# Tuning a minibinder against a DUF1822 domain-containing protein

The starting design was a 69-residue minibinder that laid its first two helices against a helical face of a DUF1822 domain-containing protein from Cyanophyceae. Every structure and binding effect described here was computed, not measured.

Target (possibly one domain of the protein): MIHHTTVSIEELVQEINTVNHAWKVASQIEIADSLTTIAQSLGNLKTRLQVRLLRSYAPEKVYLQLDLDTQGEELYGLILCEPVENYWNAAHLPVRIAQSVLTPQEIKKFTRI

Starting binder: MSEELLEIYGEVANLFYKEGEKEQLEKFVKFLVEQGYSAEAIVSEVSYNGRYISSDELEELVEKFLKEN

A model of the two together, with the target as the first chain:
Amino acid sequence: MIHHTTVSIEELVQEINTVNHAWKVASQIEIADSLTTIAQSLGNLKTRLQVRLLRSYAPEKVYLQLDLDTQGEELYGLILCEPVENYWNAAHLPVRIAQSVLTPQEIKKFTRI
Amino acid sequence: MSEELLEIYGEVANLFYKEGEKEQLEKFVKFLVEQGYSAEAIVSEVSYNGRYISSDELEELVEKFLKEN
Repeated sequence: MIHHTTVSIEELVQEINTVNHAWKVASQIEIADSLTTIAQSLGNLKTRLQVRLLRSYAPEKVYLQLDLDTQGEELYGLILCEPVENYWNAAHLPVRIAQSVLTPQEIKKFTRI
Repeated sequence: MSEELLEIYGEVANLFYKEGEKEQLEKFVKFLVEQGYSAEAIVSEVSYNGRYISSDELEELVEKFLKEN
């Protein structure tokens, strides 16, 4: 039976982490035009899935938590309220990208103070 | 070439297909061919366990890029 709710939180979290892994690998080996577009495509897919997760399940099952990388850049961690198959998060989303794909009202709604 | 990495790539290709990203799927399959994976390996991992892409559809795509060499 096909539901209009087509992707479970478990499937979506798994998909995000899979794409994130591929994105990290592709980003390390980018040296040509086609390889640059692959890393871009993976990053765009990752962000789309993260937005879908947030819009479907935040803040009740996933929320944004502000974090910093080792260089002090602001990132949102997508923190799972219950772990999904040993994942405690659905990767990170740079704040600048979050602000470009989410409204300020959505960010406020998805963030726990 | 890592078989674990190819499994991850297979899942990603299926996600592009599921999302209707046909152009990105084709670019990604071309990328896999360029990395030196055999057509058999690509088809096996991408279509494994009832993923969204059928093996027949994927074989056609992989053969397309092999001919472009």

Along binder helix 1, L5, I8, Y9, E11, V12 and L15 rested on the target helix spanning E15 to V25, while F16 sat against target S41, L42 and L45. Binder K18 formed salt bridges with target E11 and E15, binder E19 with target R48 and R52, and E21, in the binder's loop, with target R48. From helix 2, Q24 hydrogen-bonded to target S41, while F28 and F31 covered the patch around target I38. All mutations below were in the binder.

## 1. F16M

Candidate F16M gave a loss in predicted affinity against the starting design. The phenylalanine ring had lain on target S41, L42 and L45, and with methionine the binder could not be placed reliably. A flexible chain probably replaced that broad, rigid surface poorly, despite being hydrophobic.

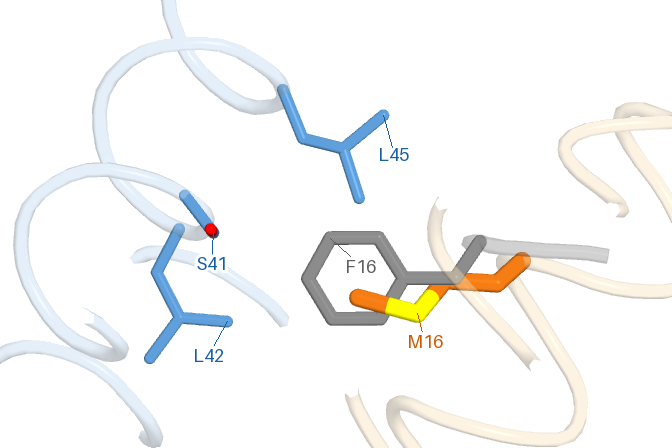
F16M beside target S41, L42 and L45, with the old side chain gray, the new one orange and target residues blue. These views use one predicted model apiece and draw its polar contacts as dashes; the text counts only contacts that most of the models share.

## 2. Y9E+Q24H

My reading of the prediction was that Y9E+Q24H weakened binding. Binder Y9 had touched target A22, and Q24 had hydrogen-bonded to target S41. No dependable pose emerged. Placing a charge beside a nonpolar patch may have hurt, but histidine's effect could not be separated out.

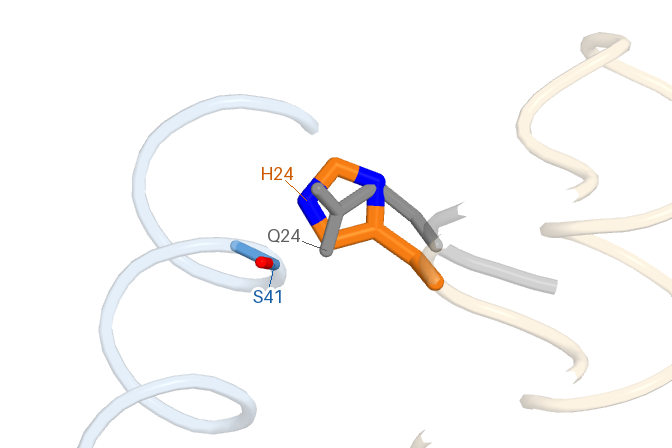
Q24H beside target S41.

## 3. L15P+F16V+K18E

With L15P+F16V+K18E, recognition of the target was predicted to deteriorate sharply. The pose was uncertain, and each mutation was suspect. Proline could disrupt helix 1 where it met target E15, valine offered target L42 and L45 less surface, and glutamate put a negative charge where lysine had paired with target E11 and E15.

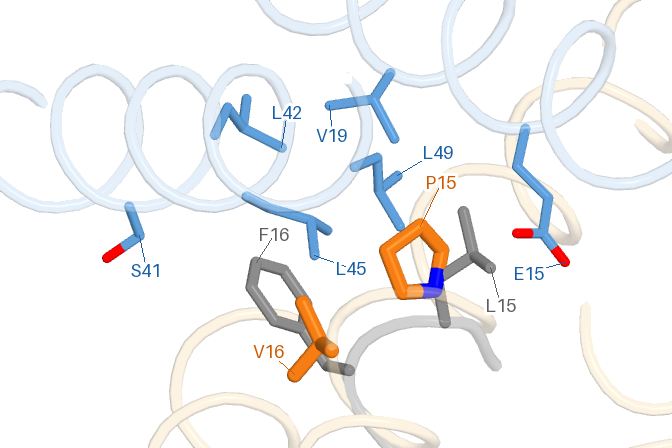
F16V and L15P laid onto the earlier pose, with target E15, V19, S41, L42, L45 and L49.

## 4. L5N+E19M+F31S

Candidate L5N+E19M+F31S lost predicted affinity. It made the side chains facing target V25, I29, L35 and I38 polar, and removed the acid paired with target R48 and R52. Without a trustworthy pose, I could not tell whether packing or charge mattered more.

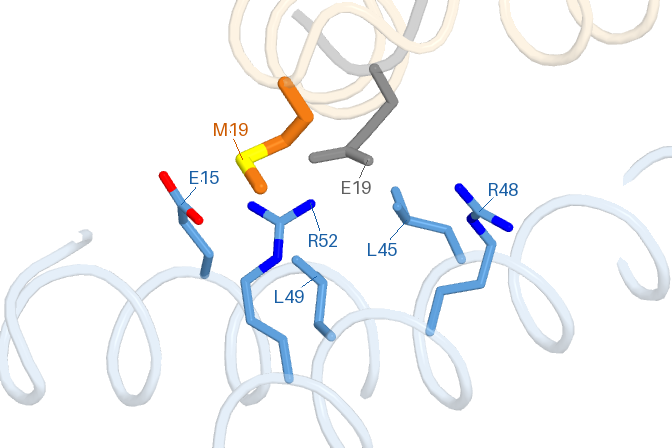
E19M with target E15, L45, R48, L49 and R52.

## 5. E21Y

Going by the model, I expected E21Y to weaken binding. The loop glutamate had leaned on target R48 and formed a salt bridge with it, whereas the tyrosine candidate found no clear placement. A bulky, rigid ring may have fitted this corner badly.

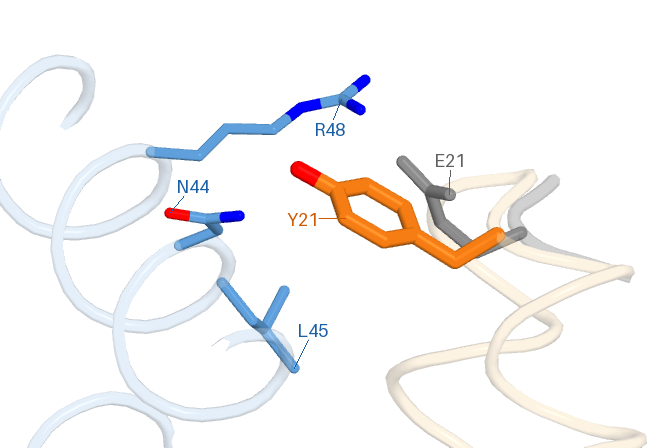
E21Y with target N44, L45 and R48.

## 6. V12M+Q35M

Once V12M+Q35M was made, modelled recognition deteriorated. Binder V12 had nestled against target V19, while Q35 in helix 2 only grazed target I29. The new pose was unreliable, but I suspected that methionine was too long for position 12, in the middle of the interface.

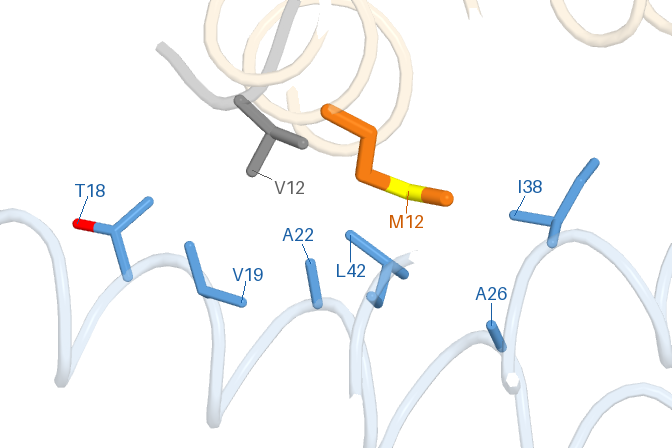
V12M with target T18, V19, A22, A26, I38 and L42.

## 7. L5V+V12Y

For L5V+V12Y, predicted affinity fell. Valine shortened the side chain that had reached target V25, and tyrosine enlarged the one facing target V19. No convincing complex resulted. Crowding at position 12 would again fit, although neither enlargement was tried alone.

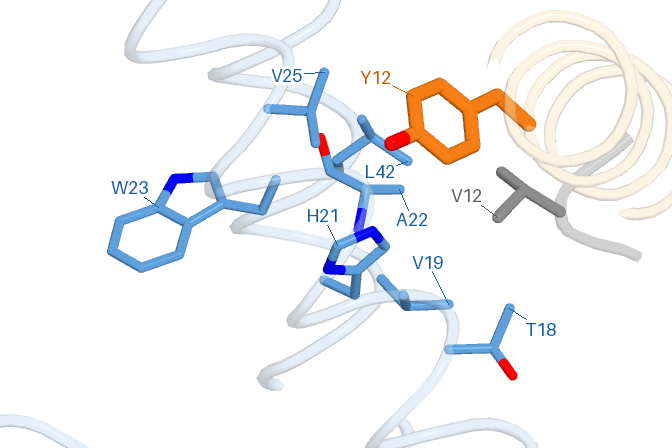
V12Y with target T18, V19, H21, A22, W23, V25 and L42.

## 8. F16M+E19S+F31E

I took the prediction to mean that F16M+E19S+F31E weakened binding. Besides repeating F16M, it removed the charge partner of target R48 and R52 and put an acid where a ring had covered target I29, L35 and I38. Burying a carboxylate is usually costly, though the pose was too doubtful to confirm that here. The starting design remained the running best.

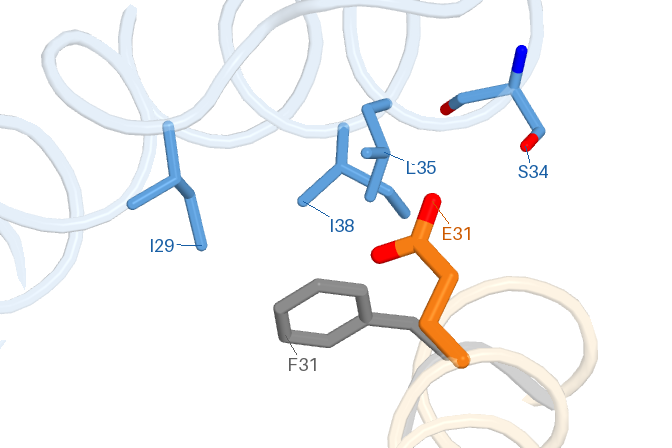
F31E laid onto the earlier pose, with target I29, S34, L35 and I38.

## 9. Y9F

With Y9F, recognition was predicted to improve, and this candidate became the running best. Tyrosine had touched target A22, yet phenylalanine kept no consistent contact. Elsewhere, binder Q24 settled against target S41 and binder L5 slipped off target V25. Dropping the hydroxyl may have suited the nonpolar surroundings, but the contacts did not really explain the gain.

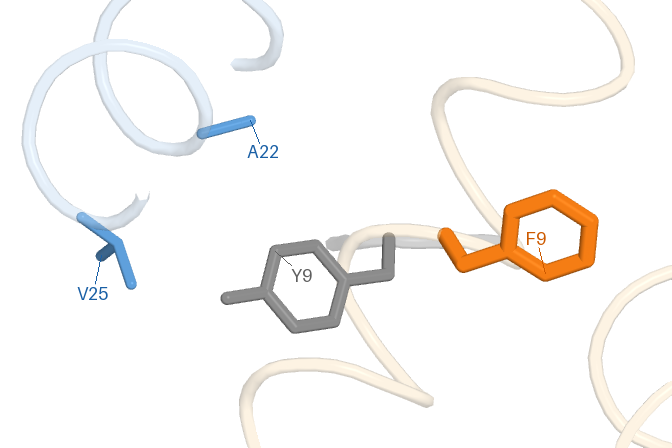
Y9F with target A22 and V25.

## 10. K18R+E21M

Candidate K18R+E21M brought a gain in predicted affinity, and both mutations were carried forward. Binder R18 kept the salt bridge to target E15, lost that to target E11, and sat near the like charge of target R52. Binder M21 traded the bridge to target R48 for packing against target N44 and L45.

Binder L5, F9 and L15 also picked up target V25, A22 and L45 respectively, while V12 left target L42 and Q24 lost its hydrogen bond. Better nonpolar coverage plausibly outweighed the lost polar pairings, but neither mutation could be credited alone.

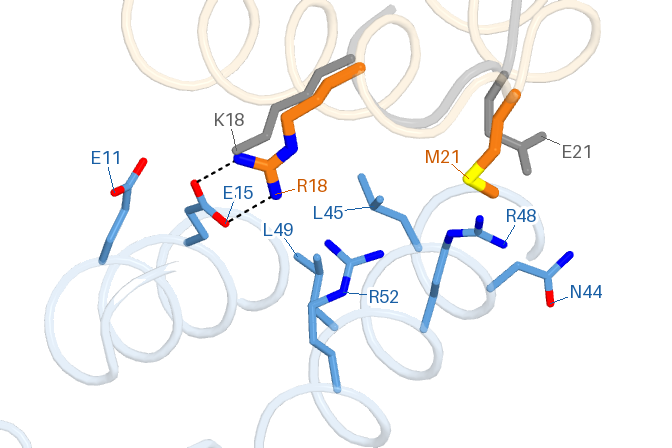
K18R and E21M with target E11, E15, N44, L45, R48, L49 and R52.

## 11. V12S+K27Q+F28L

My guess, from the modelling, was that V12S+K27Q+F28L strengthened binding, and it became the running best. Where valine had pressed on target V19, S12 only brushed target V19, A22, L42 and L45. Binder Q27 stayed peripheral, as lysine had been, and L28 held target I38 but released L42.

Meanwhile, binder I8 gained target V25 and F9 gained target A26 and L42, as L5 loosened from target V25 and F31 and Q35 from target I29. Smaller side chains may have let helix 1 seat differently, though their separate effects were unknown.

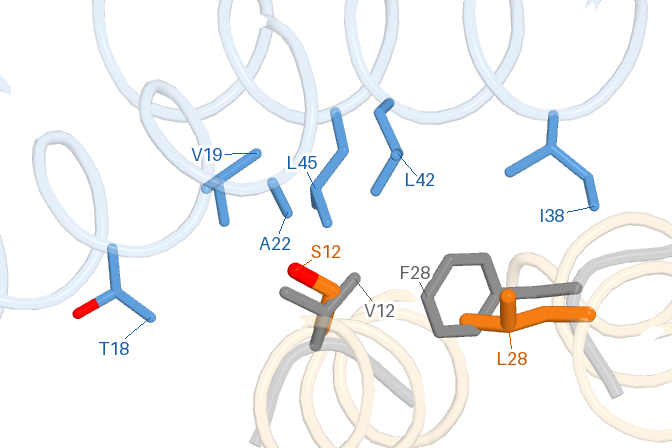
V12S and F28L with target T18, V19, A22, I38, L42 and L45.

## 12. Y17V

After Y17V, predicted recognition declined against the new running best. Neither residue made lasting contact with the target, so the interface offered no explanation. Valine's modest helix propensity, or lost packing within the binder, might have been responsible.

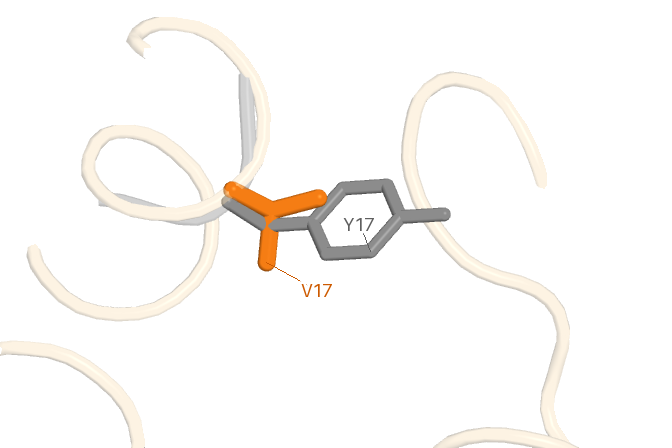
Y17V, with no target residue close enough to draw.

## 13. I8L+F16M

Candidate I8L+F16M showed a large loss in predicted affinity. Binder I8 had fitted against target H21, A22 and V25, and F16 against target S41, L42 and L45, so contacts on both target helices were altered. No reliable pose remained. Because F16M had already hurt alone, leucine's share was unclear.

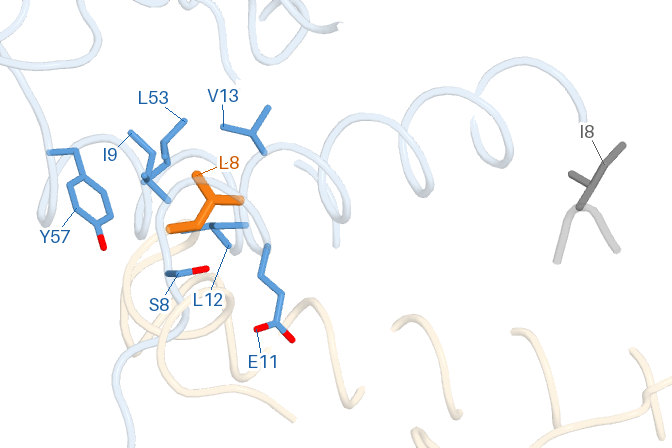
I8L laid onto the earlier pose, with target S8, I9, E11, L12, V13, L53 and Y57.

## 14. L5Y+R18T+F31I

As I read the prediction, L5Y+R18T+F31I weakened binding greatly. Binder L5 had only skimmed target V25, but R18 had paired with target E15 and F31 had covered target L35 and I38. Losing that charge and ring together seemed a likely cause, though the candidate's placement was unresolved.

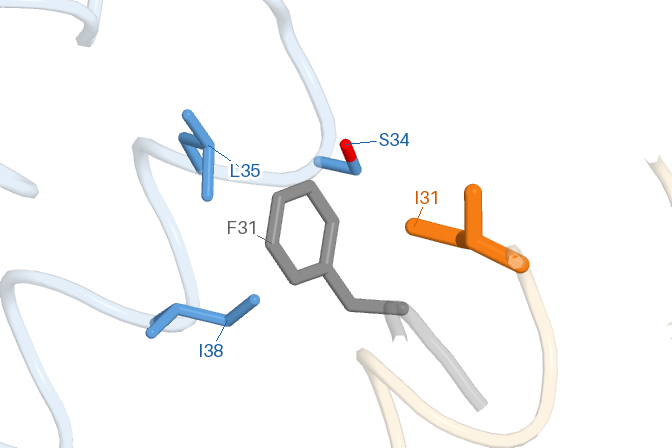
F31I laid onto the earlier pose, with target S34, L35 and I38.

## 15. F16I+R18Q+M21V

With F16I+R18Q+M21V, computed recognition deteriorated severely. Binder F16 and M21 had both contacted target L45, and shorter, beta-branched replacements probably could not reach as well. Glutamine also removed the charge facing target E15. There was no credible pose for checking either idea.

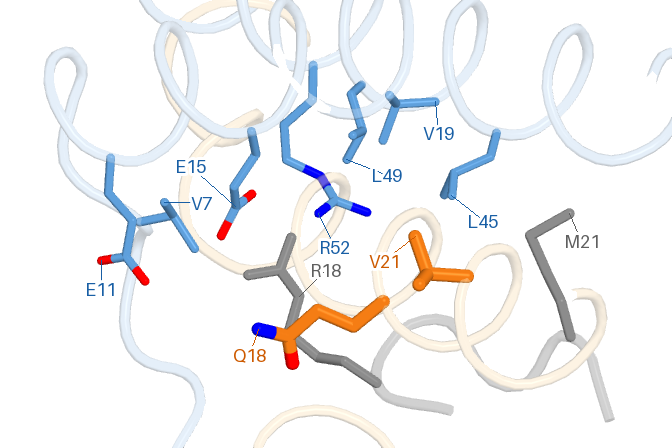
M21V and R18Q laid onto the earlier pose, with target V7, E11, E15, V19, L45, L49 and R52.

## 16. F16Y+E19M+Q27M

For F16Y+E19M+Q27M, predicted affinity dropped steeply. Binder Y16 kept the ring's packing and added hydrogen bonds to target S41 and the backbone of S41 and L42, while M27 made firmer contact with target T37 and I38. However, M19 lay against target R48 and L49 without the salt bridges to R48 and R52. The added contacts apparently did not compensate, and the hydroxyl may have carried its own cost.

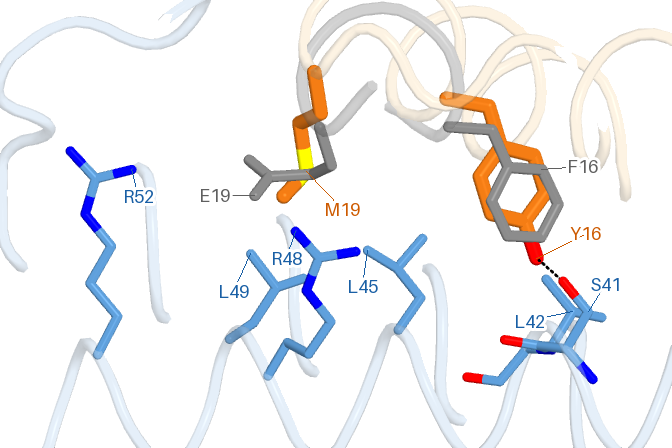
F16Y and E19M with target S41, L42, L45, R48, L49 and R52.

## 17. E19I

The model led me to expect much weaker binding from E19I. Isoleucine preserved the packing against target L45 and R48, but the salt bridges to target R48 and R52 disappeared. This single mutation was the clearest evidence that position 19 contributed through its charge.

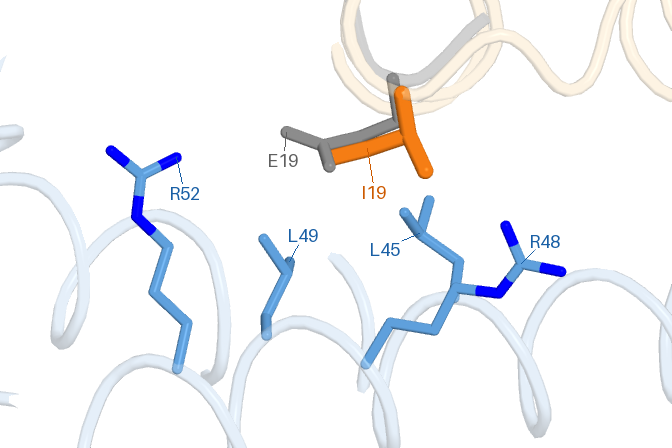
E19I with target L45, R48, L49 and R52.

## 18. E11A+F16L+E19N

Once E11A+F16L+E19N was made, predicted recognition worsened greatly. Binder A11 scarcely reached target T18, L16 retained only target L45, and N19 offered a hydrogen bond to target R52 in place of the salt bridges. Binder R18 gained a bridge to target E11 and escaped target R52, which seemingly could not offset the losses.

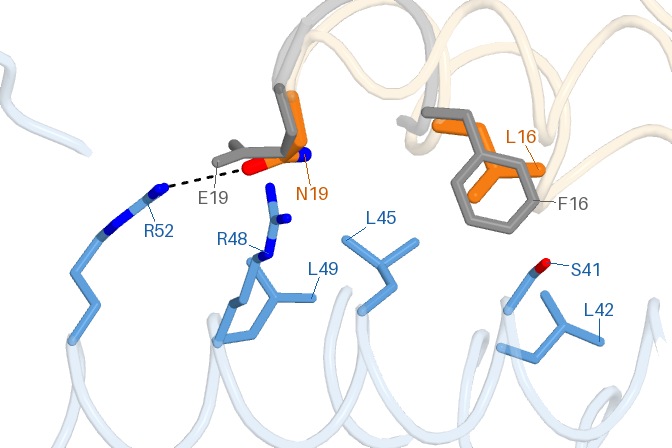
E19N and F16L with target S41, L42, L45, R48, L49 and R52.

## 19. F16M+E34R

Candidate F16M+E34R suffered a large loss in predicted affinity. Binder E34 had no persistent target partner, whereas F16 had covered target S41, L42 and L45. The complex could not be modelled with confidence. The missing ring was my main suspect, although the charge reversal may have contributed.

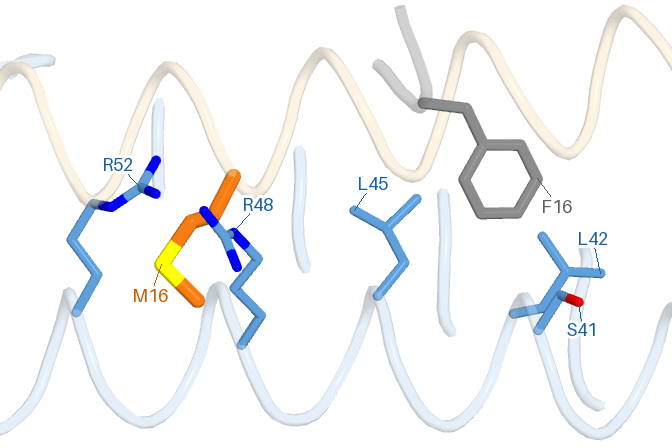
F16M laid onto the earlier pose, with target S41, L42, L45, R48 and R52.

## The overall best and what the target wants

Candidate 11 was the overall best, carrying Y9F+V12S+K18R+E21M+K27Q+F28L. It was predicted to bind far better than the start, with a confidently modelled interface.

Final binder: MSEELLEIFGESANLFYREGMKEQLEQLVKFLVEQGYSAEAIVSEVSYNGRYISSDELEELVEKFLKEN

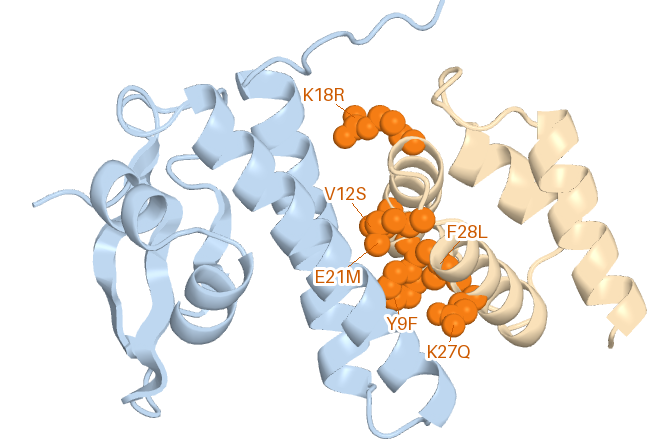
The final complex, with the target pale blue, the binder pale orange and side chains that differ from the start as orange spheres.

The predictions favored two anchors on binder helix 1: phenylalanine at 16, against target S41, L42 and L45, and glutamate at 19, paired with target R48 and R52. Every candidate that replaced either fared worse, including a single mutation at each.

Around them, the predictions favored nonpolar side chains: binder I8 and F9 around target A22, a flexible M21 on target L45, and L28 and F31 over target I38. They also favored a small residue at binder position 12 and a positive one at 18 facing target E15. Apart from Y9F, those preferences rested largely on combined mutations.

On this computed evidence, I would avoid bulk at 12, tyrosine at 21, proline within helix 1 and polar residues at 31. I would also keep binder Y17, since replacing it lowered predicted affinity even though it had no regular contact with the target.